Tuning an antibody Fv against a bacterial ester cyclase

The target was a bacterial ester cyclase: MTVETIERQAAIVTGPVITRRGASVGGGIMCLGVATMDPVEVMRRFVEQFQSEGKTEVAEELLADDFVDHCPMPGMGTDRNAVMQLFAMLRGAIPDLHVTIQRQFADGDRVATYKTFSGTHKGTFLGIPATGNSVNFDVIDIVRVTDGKMREHWNGVDSATLMQQLGVAG

The starting Fv, numbered sequentially along each chain, was: VH: QVQLVQSGAEVKKPGESLKISCKGSGYTFTSYLVGWVRQKPGKGLEWVGIILPSKSIPRYSPSFQGLVTFSADKSSSTAYLQWSSLQASDTAIYYCARIVIKNFIRFIDVWGQGTTVTVSS VL: QSVLTQPPSASGTPGQRVTISCSGGSSDIGGKNVNWYQQLPATAPKLLIYNNNNRASGVSDRFSGSKSGTSASLAISGLQSVDEADYFCAASDNFEGATLFGGGTKLTVL

A model of the two together, with the target as the first chain:
């Protein structure tokens, strides 16, 4: 579900996807109680506000308590805390990390995101000392999103490109 | 076949300098980190640190910071470990190691044969 | 420098199964991969197991590894006299790159 789809569901040109209990006449559909955030919008916020901008409170809001990563970084856990740890470490190595969404769509409660990670290698990563090299590599993931929360995650990472950019064989 | 061949045994006095070598062959030397590991007589293995040979950028274990220097020569596929002033406590076997990163998993897959360094007055 | 805890020695007779433990605190071994190295007498170490349970190329399937929480284990089945060696576990930090070794276990084949 896209941002445009959410906006078209509003009965009148409205702001955020929150509804007001007992709203005025102009808020007819807006009186539908609390609306569940669109899965695509959840993942757009997660990528832009957390992964790219580093707003940890957004990840804490959007990751479910029972979140499971099926493709964890080797040696790391599979829970929401592991996600927080991974990105703390990534930002330590790439302080200017930026994540660009290239394509994003949903099929039901599953959101696929094709995204590009970019920045400068300024800290240790995988034991590789800071090289000053630019990084630019692609990630595709699928996240199951229900009730406005991220529940399960799968991914593919172009690790060969990343390793080569860091100056080592993958 | 991937090999790391180290320079021969050294007998030194306290205060002397030393540079030992580790030559890689059978692979693209600049594409892998080189690690250094110390083993004192009758003791276990201790992590000394690593160097990225392509840029000659070292990273030392805190216990060895300021005590040793790593370097690499890309043209000869050789990594070096050196001391400016040896102490008796530096007596040990020193191994170089090739570090592999595969699917984000980091391990040593090939070890050099070791260089025995003996420091005594 | 911290050291992972291993028993200083282990023993078995030919044909037996022997296990060697490796443990540490949650920060020493918990979210990290565990590797195992064999050091035969007067030789350099050799990789046996990486990432907890993957055998290195050319390593006999008599060797297996496992990890649970803050404990890792190396198992050797069908013990042979050529297995007599020192065995070291290592916890590798996938991000900072520091390696923490165990103190080593001397395996004797009786």

All structures and changes in binding described here were predicted by computer, and none was checked by experiment.

The first candidate, heavy S54A/F104Y with light G97Y, scored below the starting design, which remained the incumbent. Heavy F104, in CDR-H3, had nestled among the target's M73, P74, L126, V157, S159, L162 and M163. Tyrosine lost V157, L162 and M163, suggesting that its hydroxyl suited this greasy pocket poorly. Heavy position 54 still only grazed target G167, while light Y97 settled against G127. With three swaps together, the cause stayed uncertain.

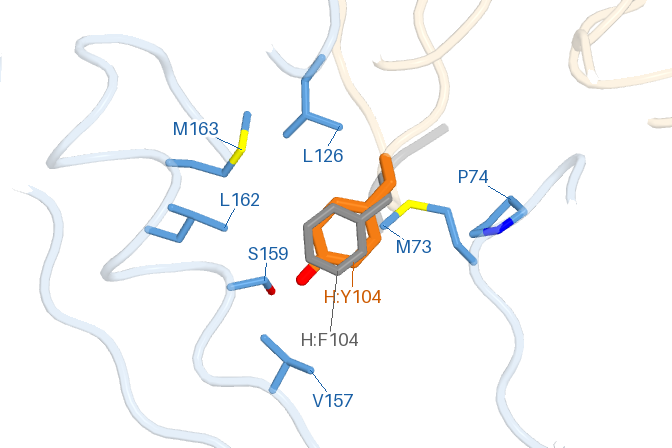
Heavy F104Y among target M73, P74, L126, V157, L162 and M163, with the old side chain gray, the new one orange and the target blue. Throughout, dashed lines are the polar contacts of just the one model drawn; some don't hold up in repeat predictions, and the text doesn't count them.

Heavy I57L with light G30V improved predicted binding and became the incumbent. In CDR-H2, isoleucine had rested on target P129, and leucine, which branches farther from the backbone, reached T131 as well. Light position 30 had no stable contact either way, so the broader packing was the likelier, though untested, explanation.

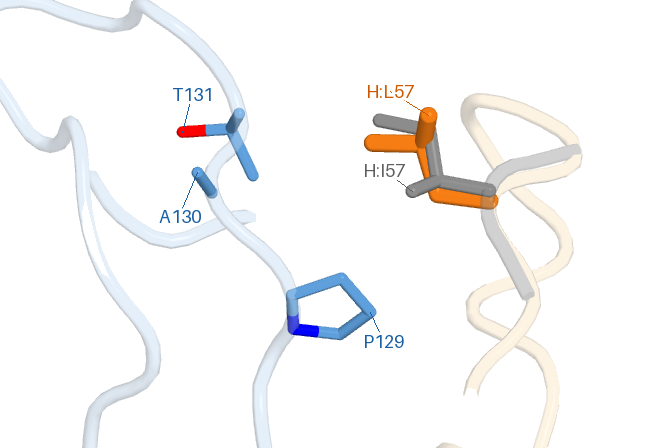
Heavy I57L beside target P129, A130 and T131.

With heavy T30R/K55W, predicted binding was greatly reduced. Heavy K55 had hydrogen-bonded to target N133 and the backbone of T131, whereas tryptophan merely lay against both. Position 30 stayed at the fringe, near target G167. Heavy S54 gained a hydrogen bond to the G167 backbone, which apparently did not make up for the lysine's two.

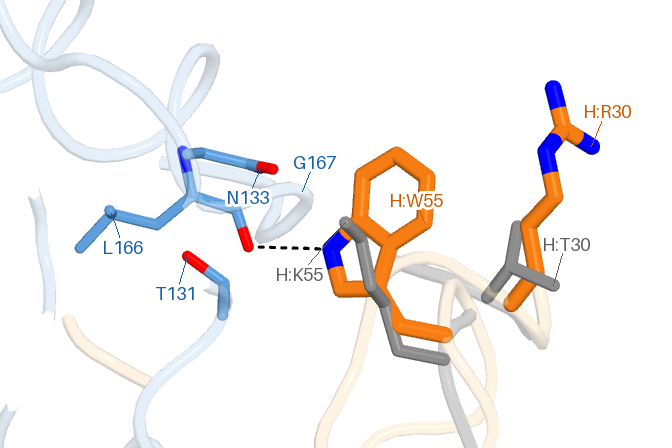
Heavy K55W and T30R near target T131, N133, L166 and G167.

Heavy L52R/F104Y with light G97D scored far below the incumbent. No reliable complex emerged, so there were no new contacts to read. Heavy L52 had leaned on target P129, and a charge there, or the hydroxyl at heavy 104, may have disturbed nonpolar packing.

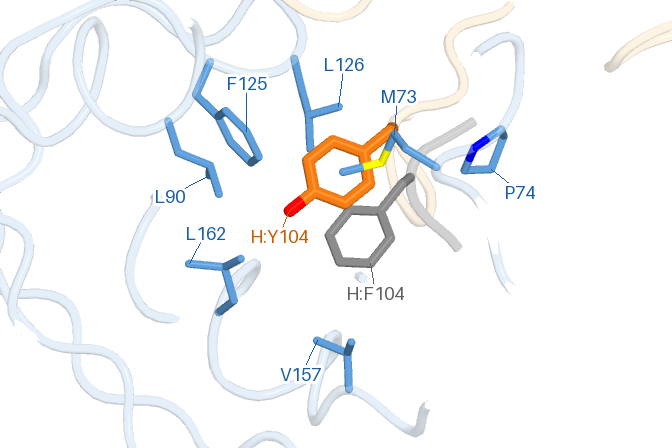
Heavy F104Y, overlaid on the earlier design's pose, among target M73, P74, F125, L126, V157 and L162.

Pairing heavy K55H with light G97H reduced predicted binding. Histidine at heavy 55 touched target T131 but made neither of the lysine's hydrogen bonds, perhaps for lack of reach and flexibility. Light H97 only brushed target T124 and G127, and nearby light F95 lost its backbone bond to G127.

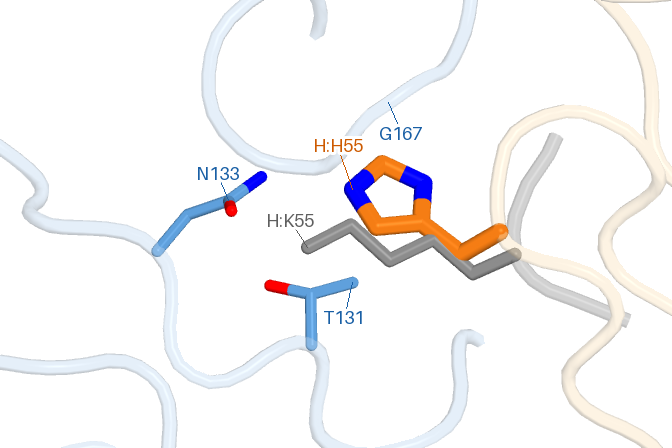
Heavy K55H near target T131, N133 and G167.

Heavy L52A with light F95L fell far below the incumbent in predicted binding. Alanine gave up the contact with target P129. In CDR-L3, F95 had spread across target M73, M76, L86, M89 and F125, while bonding backbone to backbone with L126 and G127. Leucine kept only M76, M89 and the G127 bond. Both swaps removed nonpolar bulk, and either could have been costly.

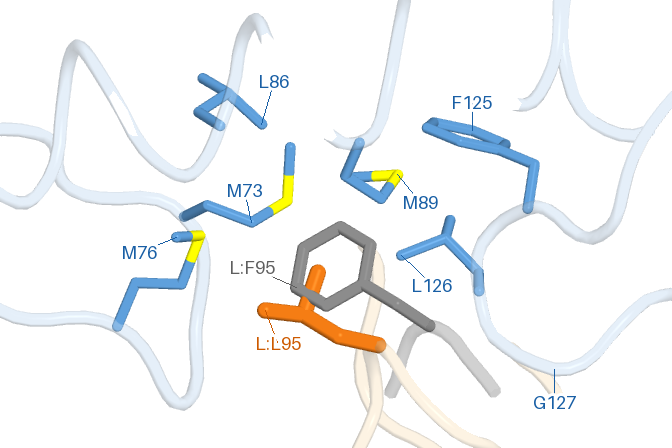
Light F95L among target M73, M76, L86, M89, F125, L126 and G127.

Predicted binding was sharply reduced for heavy L52E with light N94H/G97A. The complex could not be modelled with confidence, leaving the reason open. The swaps put a charge where heavy L52 had met target P129, and replaced light N94, which had hydrogen-bonded to the backbones of P74 and L126.

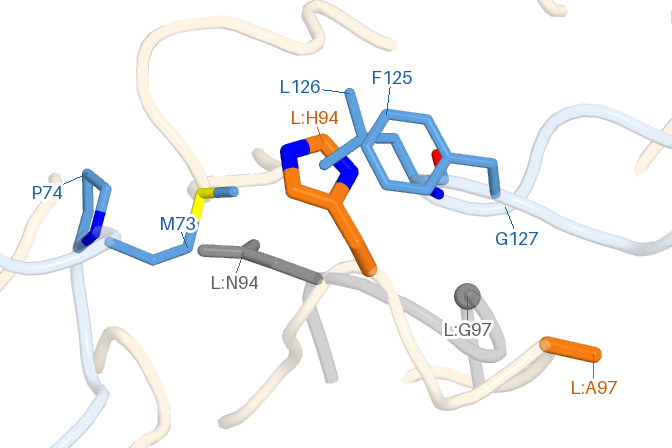
Light N94H and G97A, overlaid on the earlier design's pose, near target P74, F125, L126 and G127.

The candidate carrying heavy L33V and light F95L scored below the incumbent. Heavy L33, in CDR-H1, had skimmed target L126 through P129 and V168, and the shorter valine skimmed only V168. Light L95 held on to target M89 alone and lost both backbone bonds. Again, leucine seemed a poor substitute for the broad aromatic ring.

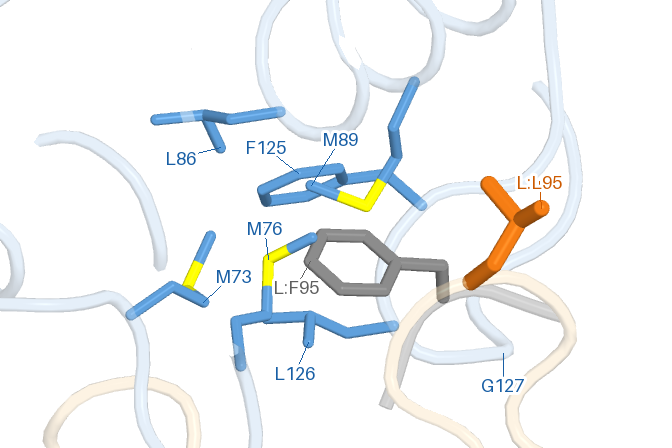
Light F95L with target M73, M76, L86, M89, F125, L126 and G127.

Heavy S31T/I105M with light N33K also reduced predicted binding. Heavy T31 kept the backbone bond to target A169 and added packing there, and heavy M105 still sat on P74. Light K33, however, lost the asparagine's hydrogen bond to the target G75 backbone. Light F95 also let go of L86, F125 and its bond to L126, so the damage probably lay on the light side.

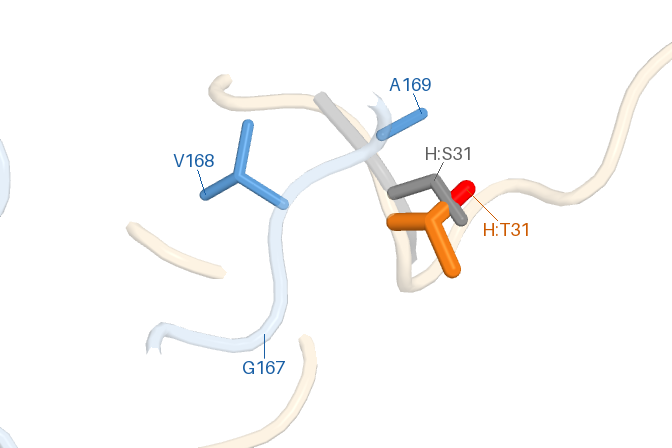
Heavy S31T beside target G167, V168 and A169.

Heavy L33M with light G31S/N94G left predicted binding essentially unchanged, and the incumbent stayed. The flexible methionine made firmer contact with target G127 and I128, while light S31 only grazed G75 and M76. Glycine at light 94 lost the bonds to target P74 and L126. Gains and losses may have cancelled, or those bonds may have mattered little.

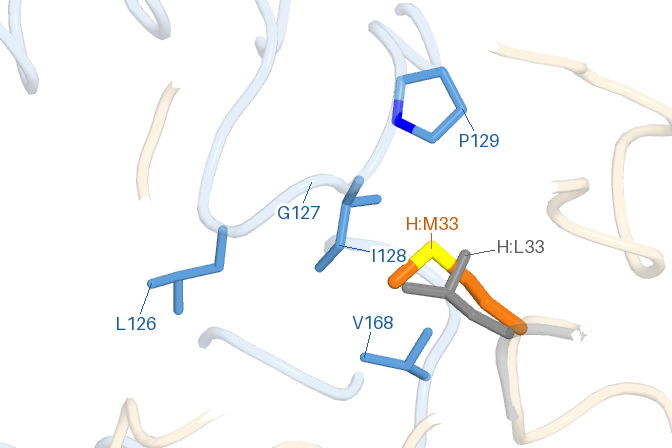
Heavy L33M near target L126, G127, I128, P129 and V168.

Heavy S31K/R106L with light E96T scored above the incumbent and replaced it. Heavy K31 kept the bond to target A169, which needs only backbone atoms. Heavy 106 stayed in slight contact with target L126, now also brushing G127, and light 96 still skirted T124 and G127. Removing two charges beside this uncharged stretch may have helped, but the contacts did not explain the gain.

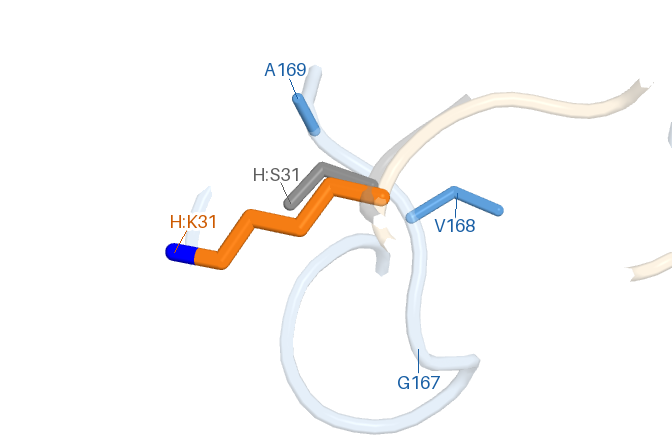
Heavy S31K beside target G167, V168 and A169.

Predicted binding improved with heavy I105V and light K32R/A98D, and this candidate became the incumbent. Valine, one carbon smaller than isoleucine, still rested on target P74. Neither light position had a lasting contact before or after, and heavy R59 lost its packing on P129. The contacts offered no clear reason for the improvement.

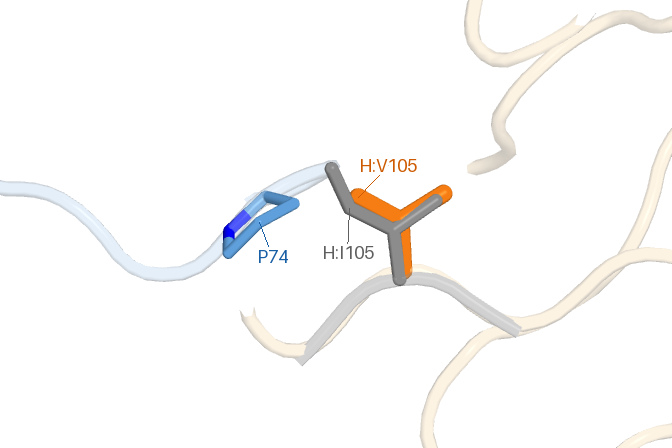
Heavy I105V against target P74.

Heavy K31N/L52N/L57H scored far below the new incumbent. N31 preserved the backbone bond to target A169. L52 had by now only loosely touched target I128, P129, T131 and L166 through V168, and asparagine reached less of that mostly nonpolar patch. H57 stayed on P129 but traded T131 packing for a bond to the A130 backbone. Heavy K55 and R59 lost their bonds to T131 and T124, suggesting that the polar swaps had unsettled CDR-H2.

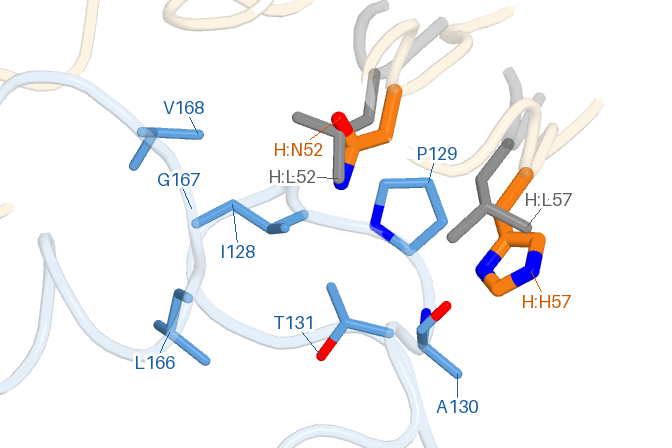
Heavy L52N and L57H near target I128, P129, A130, T131 and L166.

Heavy K31N/I101L with light D28N greatly reduced predicted binding. Heavy L101 kept the isoleucine's contacts with target L126 and I128 and added M163, although heavy L33 slipped off I128. Heavy N31 still bonded to target A169, and light 28 made no stable contact. These small changes did not account for so large a drop. K31N had appeared in two steep declines, but never alone.

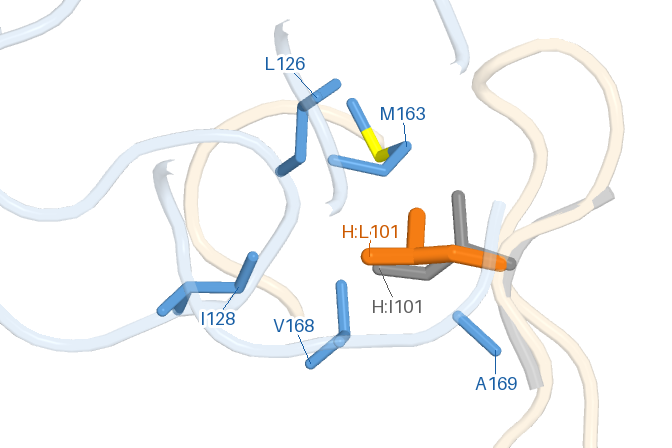
Heavy I101L among target L126, I128, M163, V168 and A169.

The best design was therefore the twelfth candidate, carrying heavy S31K/I57L/I105V/R106L and light G30V/K32R/E96T/A98D. Its interface was modelled with confidence, and it scored far above the start in predicted binding.

Its sequence was: VH: QVQLVQSGAEVKKPGESLKISCKGSGYTFTKYLVGWVRQKPGKGLEWVGIILPSKSLPRYSPSFQGLVTFSADKSSSTAYLQWSSLQASDTAIYYCARIVIKNFVLFIDVWGQGTTVTVSS VL: QSVLTQPPSASGTPGQRVTISCSGGSSDIVGRNVNWYQQLPATAPKLLIYNNNNRASGVSDRFSGSKSGTSASLAISGLQSVDEADYFCAASDNFTGDTLFGGGTKLTVL

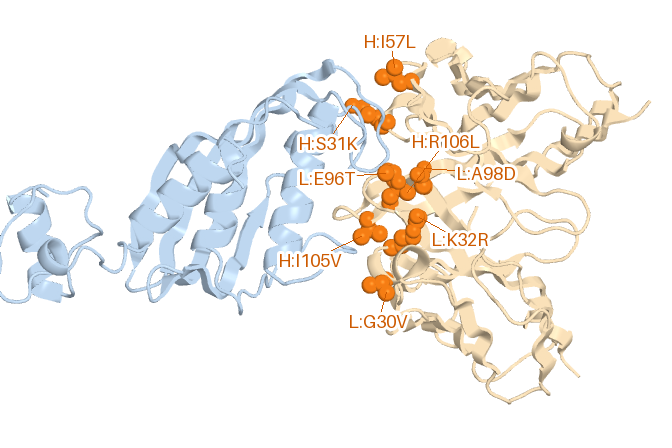
The final complex, with the target pale blue, the binder pale orange and the side chains that differ from the start as orange spheres.

The predictions favored a binder that gripped the target's T124 to T131 loop and covered the nonpolar surface beside it. Phenylalanine was preferred at heavy 104, against target M73, P74, L126, V157 and M163, and at light 95, against M89, A93 and F125, with backbone bonds to L126 and G127. Aliphatic side chains suited the surroundings: leucine at heavy 33, 52 and 57, isoleucine at heavy 101 and valine at heavy 105. At the rim, the favored designs kept long hydrogen-bond donors, heavy K55 for target T131 and N133 and heavy R59 for T124, along with heavy K31's backbone bond to A169.

The predictions argued against tyrosine at heavy 104, leucine at light 95, rings at heavy 55, and small, polar or charged residues at heavy 52. Every candidate that replaced light G97 also scored lower. Since no swap was tried alone, these preferences were inferred from combinations, and were firmest where the same pattern recurred.